The target is the damage-inducible protein DinB from Bacteroidota.

Target sequence: MPATEKEVNSMLYLINNFTRYNLWANATLVHWLKTKSPELLDKEVTSSFPTIRLTLLHILKTQGYWLSVISGEEYSENQGADPESVLSEVIDQSARIVEFVESMPAESIQDETMVINPWFECNFPNFEYILHLVNHTTYHRGQIITVGRQLGLTDAPITDYNFFNVRGK

Starting binder: MDLDNLTPEEKRENFLFNVVKVFKRENGIEREFDDFTDEEKEEVKKLYDFHAKRAKGLGFEPD

Computed backbone of the complex, before any changes:
């Protein structure tokens, strides 16, 4: 059965709001990290990735993967090639994701896109990949906060989704 | 999911398996890859190469 106009409008709101949240949260985290001694970004702590910088690089590369999926554009291999640029690249890329998603027709957001990689293949609506992108990035932002605490950084900003919603209303 | 518990060889094998699986499904082919025509194998290679470049964002190294 086709989606109603109400259902489509709600999906568009959620997708656009969630990607705007992702940009705000990533920017908030990165700006906070930039207030700290740069050496902390490369201190090793046991986690999914050895350092904060490498965790941000993972975010950058995986956000790039999913942007390539929903846009159909070729993946840019130069993302994160300069370690010193990774923090600013995360912000810039998150902004490009907002701009792209805001430009997508409702039909394109609902269209299915084939995904093939070494771990799985699937053919889901693009809104699932957009939701996954934000959710995956949120997971790794949480890891960065925890790693930060182990390094003595206990003043991380609040980046809860509902705090974002409250702040702008 | 733990994306790092596969060896590079396992990643390449799984990737080809997934590409062939999708190709068979999209084209209604029941034959196995070894029995594909040269044209079908060329299409599989094109599909593989396109998705391999993208998968570098997930940490896949094709060589």
């Amino acid at each position: 059965m086709p989606a109603t106009e109400k259902e489509v409008n709600s999906m568009l709101y959620l997708i656009n709001n969630f990607t705007r949240y992702n940009l705000w949260a990533n920017a908030t985290l990165v700006h906070w990290l930039k207030t700290k001694s740069p050496e902390l970004l490369d201190k090793e702590v046991t986690s999914s990735f050895p350092t904060i910088r490498l965790t941000l690089l993972h975010i950058l590369k995986t956000q790039g993967y999913w942007l390539s999926v929903i846009s159909g554009e070729e993946y840019s291999e130069n993302q994160g090639a300069d370690p010193e640029s990774v923090l600013s690249e995360v912000i810039d890329q998150s902004a490009r994701i907002v701009e792209f998603v805001e430009s997508m027709p409702a039909e394109s957001i609902q269209d299915e896109t084939m995904v093939i990689n070494p771990w799985f293949e699937c053919n889901f609506p693009n809104f699932e990949y957009i939701l996954h992108l934000v959710n995956h990035t949120t997971y790794h932002r949480g890891q960065i906060i925890t790693v930060g605490r182990q390094l003595g950084l206990t003043d991380a900003p609040i980046t809860d989704y509902n705090f974002f919603n409250v702040r702008g209303k | 999911m733990d994306l790092d518990n596969l060896t590079p060889e396992e990643k390449r094998e799984n990737f080809l398996f997934n590409v062939v699986k999708v190709f068979k499904r999209e084209n209604g082919i029941e034959r196995e890859f070894d029995d594909f025509t040269d044209e079908e194998k060329e299409e599989v290679k094109k599909l593989y190469d396109f998705h391999a470049k993208r998968a570098k964002g997930l940490g896949f190294e094709p060589d």

Every structure and every change in binding described here is a computed prediction, and none has been measured.

## Variant 1: positions 25 and 55

We begin with R to A at binder position 25 and A to G at position 55, and predicted binding is essentially unchanged. R25, in the first helix, gives up its salt bridge to the target's E121. Position 55, in the second helix, only grazes the target with either residue. That salt bridge may be dispensable, but the starting design remains the running best.

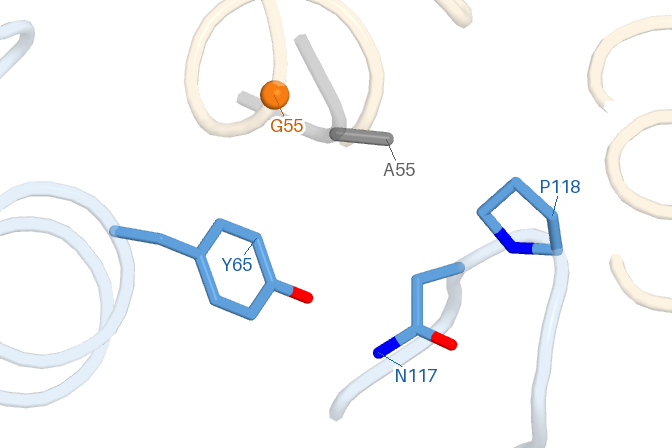
A to G at binder position 55 beside target Y65, N117 and P118, with the old side chain gray, the new one orange and the target's residues blue. Each close-up shows one of several predicted models, with close polar atoms joined by dashes; some don't hold up in repeat predictions, and the text doesn't count them.

## Variant 2: positions 6 and 18

L to M at position 6, with N to L at position 18, gives a predicted gain. In the binder's opening loop, M6 rests against target W119, which leucine only brushed. In the first helix, position 18 trades a hydrogen bond to the target's N117 backbone and contact with E121 for packing against F120. Binder N14 also gains a hydrogen bond to the backbone of target P118.

Both new side chains are hydrophobic and meet aromatic rings, so either could be helping. This variant becomes the running best.

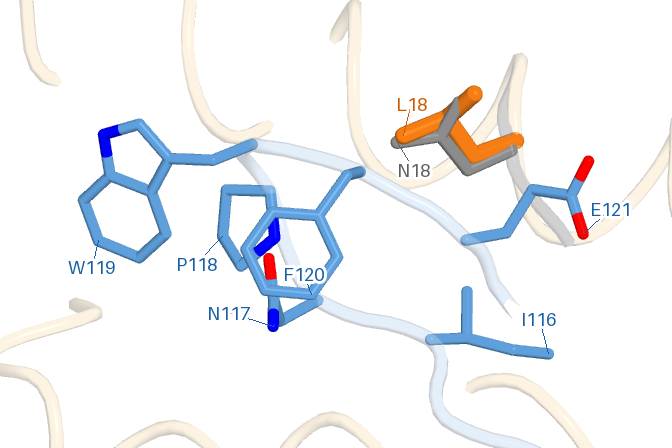
N to L at position 18, beside target residues I116 through E121.

## Variant 3: positions 47 and 60

Next come L to I at position 47 and F to S at position 60, for a predicted loss. I47, in the second helix, hardly reaches target I116, where leucine sat snugly. In the closing loop, little serine loses the contact that F60 made with target P118. Aromatic rings pair well with proline, so removing this one is a plausible cost. We keep neither replacement.

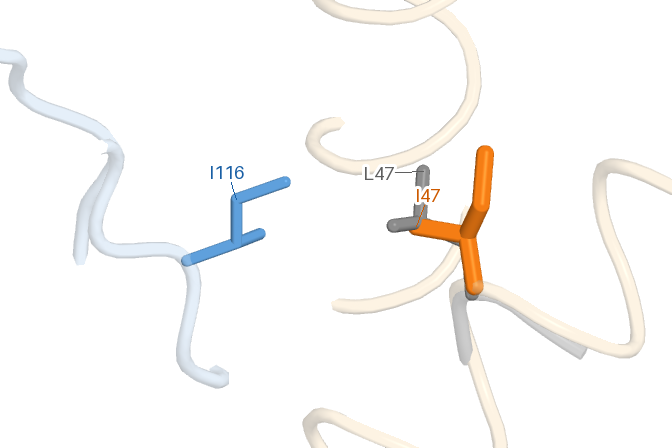
L to I at position 47, near target I116.

## Variant 4: positions 6 and 18

A predicted loss follows from M to E at position 6 and L to M at position 18. Glutamate makes no lasting contact where methionine lay against target W119, and a carboxylate is a poor partner for that ring. M18 spreads across target I116, F120 and E121, but binder N14 loses its hydrogen bond. Wider contact at one position evidently need not improve the whole, and the running best stands.

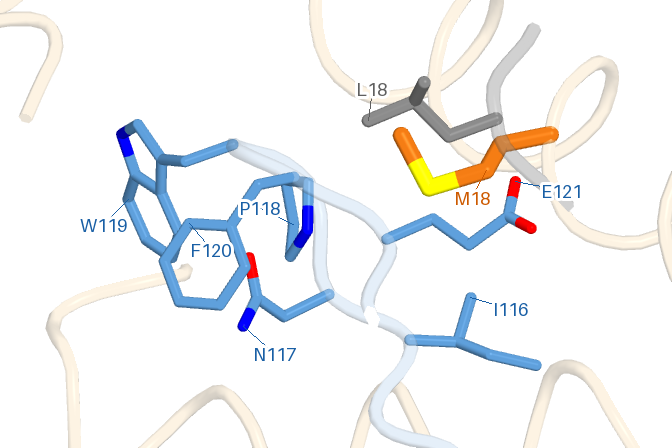
L to M at position 18, with target I116 through E121.

## Variant 5: positions 14 and 60

With N to A at position 14 and F to R at position 60, the predicted loss is large. Alanine, in the first helix, cannot make asparagine's hydrogen bond to the target's P118 backbone. R60 leaves P118 and only skims W119. Binder M6 and K11 also let go of W119, and K11 of P118. The hold on this target loop seems to weaken from several sides, and we discard the pair.

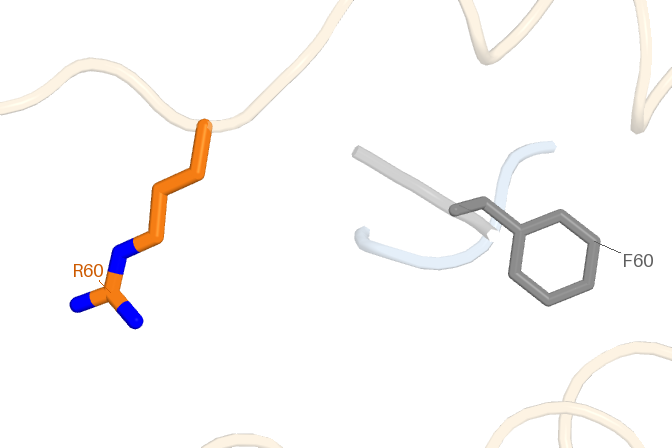
F to R at position 60, with the old binder laid onto the new pose and no target residue near enough to draw.

## Variant 6: positions 18 and 51

Replacing L with I at position 18 and H with W at position 51 brings a predicted loss. I18 still meets target F120 and adds E121. In the second helix, W51 covers target M114, V115 and I116, where histidine met only I116, while binder L47 loses that same partner. The bulky ring may displace its neighbour, or branched isoleucine may fit less well. Neither is carried forward.

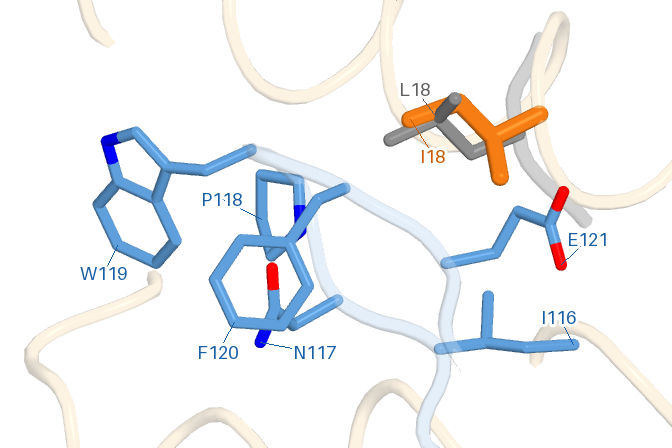
L to I at position 18, facing target I116 through E121.

## Variant 7: positions 15 and 54

Here we have F to L at position 15 and R to K at position 54, with no appreciable predicted change. L15, in the first helix, retains phenylalanine's target partners, I116, N117 and P118. K54, in the second, keeps arginine's hydrogen bonds to target S68, loses contact with V69 and adds a hydrogen bond to the E73 backbone. These conservative replacements appear to do much the same jobs, and the running best stays.

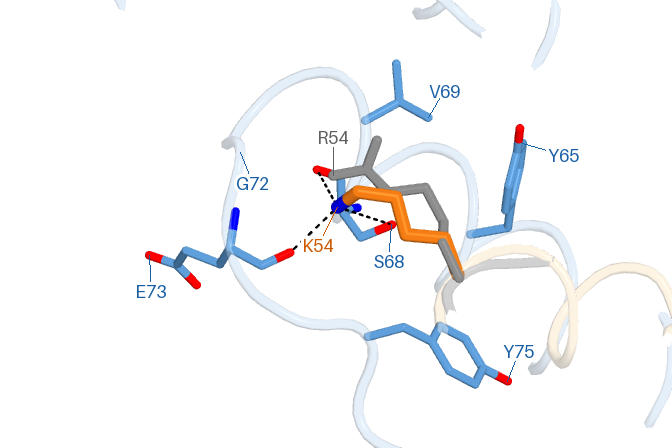
R to K at position 54, among target Y65, S68, V69, G72, E73 and Y75.

## Variant 8: positions 15 and 26

F to H at position 15 and E to Q at position 26 produce a predicted gain. H15 lies against target I116, N117 and P118, just as phenylalanine did. Position 26, in the first helix, stays at the fringe of target M114. Binder M6 adds contact with P118.

The contacts do little to explain this. A smaller, more polar ring may suit the target's exposed backbone, or removing a negative charge may help near its glutamates. Both replacements enter the running best.

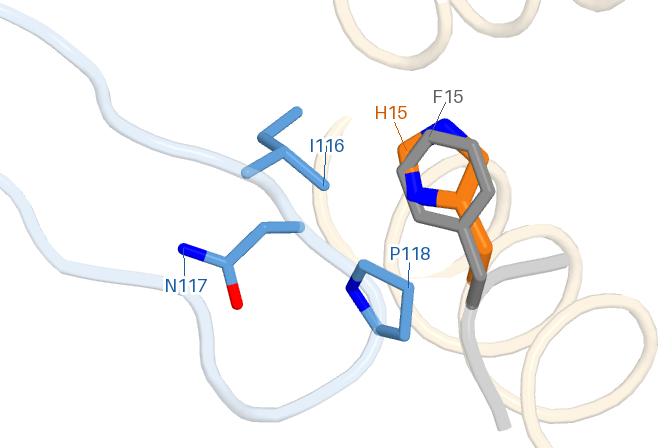
F to H at position 15, against target I116, N117 and P118.

## Variant 9: positions 58 and 60

L to P at position 58, together with F to T at position 60, leads to a large predicted loss. L58, late in the second helix, spanned target Y65, N117 and W119, whereas proline meets only K61. T60 contacts target Y65 instead of P118. Proline lacks a backbone amide hydrogen and may distort the helix end, shifting the loop that follows. We set this variant aside.

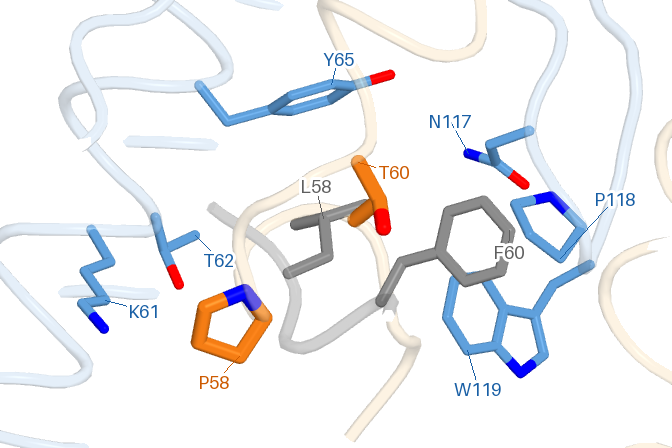
L to P at position 58 and F to T at position 60, with target K61, T62, Y65, N117, P118 and W119.

## Variant 10: positions 15 and 58

For H to W at position 15 and L to I at position 58, the prediction is a large loss. W15 keeps target N117 and P118 but loses I116. I58 meets target T62 and Y65, abandoning N117 and W119. Tryptophan may be too big, and isoleucine, which branches closer to the backbone than leucine, may be the wrong shape. The running best is unchanged.

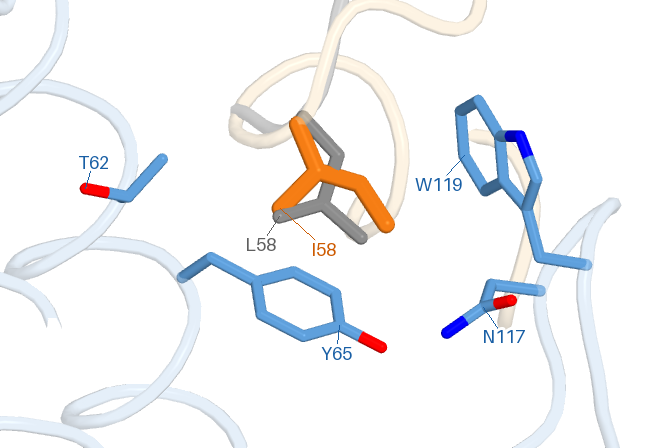
L to I at position 58, near target T62, Y65, N117 and W119.

## Variant 11: positions 14 and 54

Now N to G at position 14 joins R to Y at position 54, and a large predicted loss results. Glycine gives up the hydrogen bond to target P118 and may also destabilize its helix. Y54 exchanges the hydrogen bonds to target S68 for one to the G72 backbone, while binder K53 loses its salt bridge to target E74. Both removals of N14 have accompanied large predicted losses, though neither came alone. We retain N14 and R54.

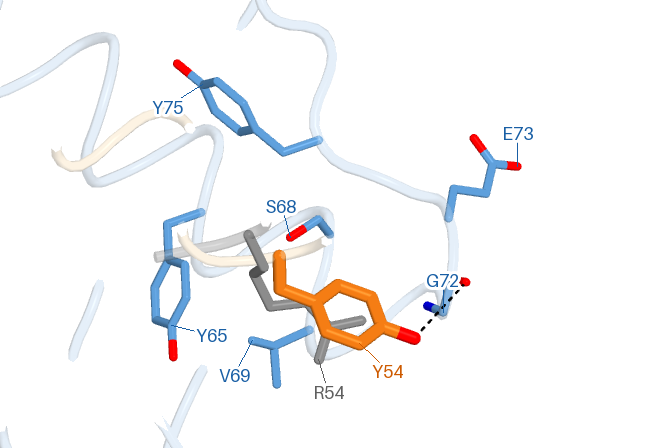
R to Y at position 54, beside target Y65, S68, V69, G72, E73 and Y75.

## Variant 12: positions 15 and 18

H to F at position 15 and L to N at position 18 restore two starting residues, at a predicted loss. F15 has the same partners as histidine. N18 regains its hydrogen bond to target N117 and contact with E121, but leaves F120. Since M6 and Q26 are still present, at least one of H15 and L18 appears to matter, and both stay in the running best.

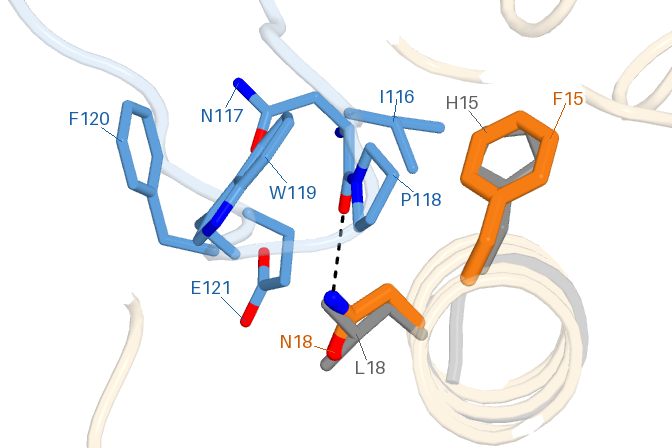
L to N at position 18 and H to F at position 15, along target I116 through E121.

## Variant 13: positions 47 and 54

Predicted binding holds level with L to V at position 47 and R to L at position 54. V47 scarcely reaches target I116. L54 keeps only target Y65, losing V69 and the hydrogen bonds to S68, and binder L58 shifts from target N117 to T62. Those contacts therefore look less essential than the structure suggests. It also points toward F60 as the likelier cost in variant 3. We stay with the running best.

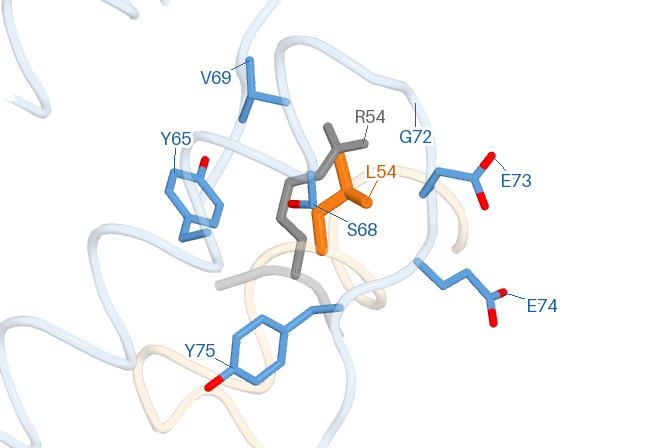
R to L at position 54, near target Y65, S68, V69 and G72 through Y75.

## Variant 14: positions 47 and 58

L to F at position 47, paired with L to V at position 58, yields a predicted loss. F47 preserves contact with target I116. V58 keeps target Y65 and W119 but not N117. Because the previous variant tolerated losing that contact, the cause may be valine's smaller volume, its weaker preference for helices, or the extra bulk at 47. Both leucines remain.

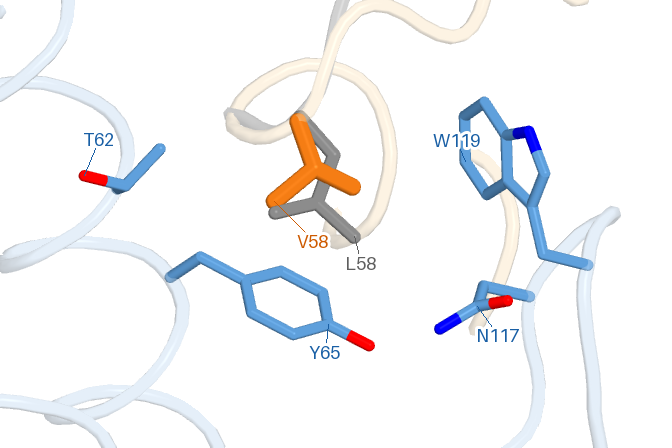
L to V at position 58, with target T62, Y65, N117 and W119.

## Variant 15: positions 18 and 55

The pairing of L to M at position 18 with A to Y at position 55 gives a large predicted loss. M18 keeps target F120 and adds E121. Y55 presses against target N117 and P118, which alanine only brushed. Meanwhile binder H15 loses N117, and N14 loses its hydrogen bond. Tyrosine may crowd the loop, although that bond also vanished with M18 in variant 4. We adopt neither replacement.

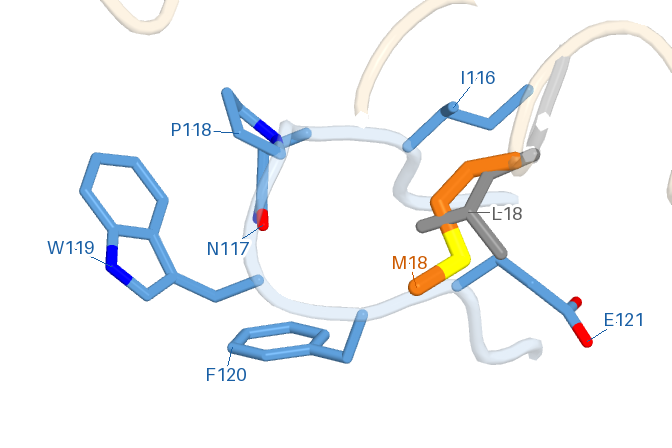
L to M at position 18, alongside target I116 through E121.

## Variant 16: positions 15 and 58

H to L at position 15 and L to N at position 58 come out as a predicted loss. L15 keeps histidine's target partners. N58 meets target Y65 and W119 but loses N117, placing a polar amide against two aromatic rings. That may be a poor match, though giving up histidine could also contribute. The running best holds.

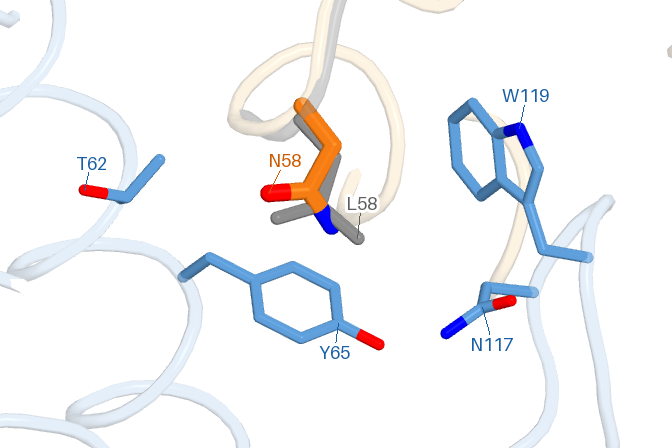
L to N at position 58, beside target T62, Y65, N117 and W119.

## What the predictions favor

The best design overall is variant 8, carrying M6, H15, L18 and Q26, with a large predicted gain over the start.

Final binder: MDLDNMTPEEKRENHLFLVVKVFKRQNGIEREFDDFTDEEKEEVKKLYDFHAKRAKGLGFEPD

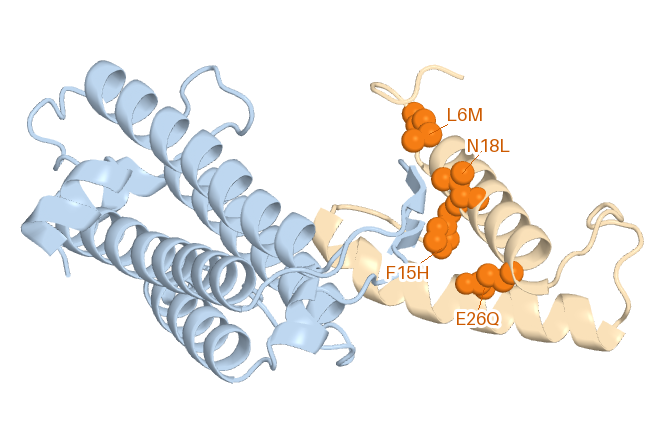
The whole final complex, with the target pale blue, the binder pale orange and the side chains that differ from the start as orange spheres.

Replacements came in pairs, so individual preferences are inferences. The predictions favor a binder that surrounds the target's stretch from I116 to E121. On the binder, that means hydrophobic methionine at 6 against P118 and W119, asparagine at 14 to hydrogen-bond with the P118 backbone, a modest ring such as histidine at 15, and leucine at 18 against F120. From the other side, they favor leucine at 58 against target Y65 and W119, and aromatic F60 against P118.

There seems to be more freedom at binder positions 25, 47 and 54, where salt bridges, packing or hydrogen bonds disappear with little predicted effect. The predictions argue against bulky aromatics in place of H15, H51, R54 or A55, a negative charge at 6, removing N14 or F60, and exchanging the leucines at 18 and 58, even for close relatives.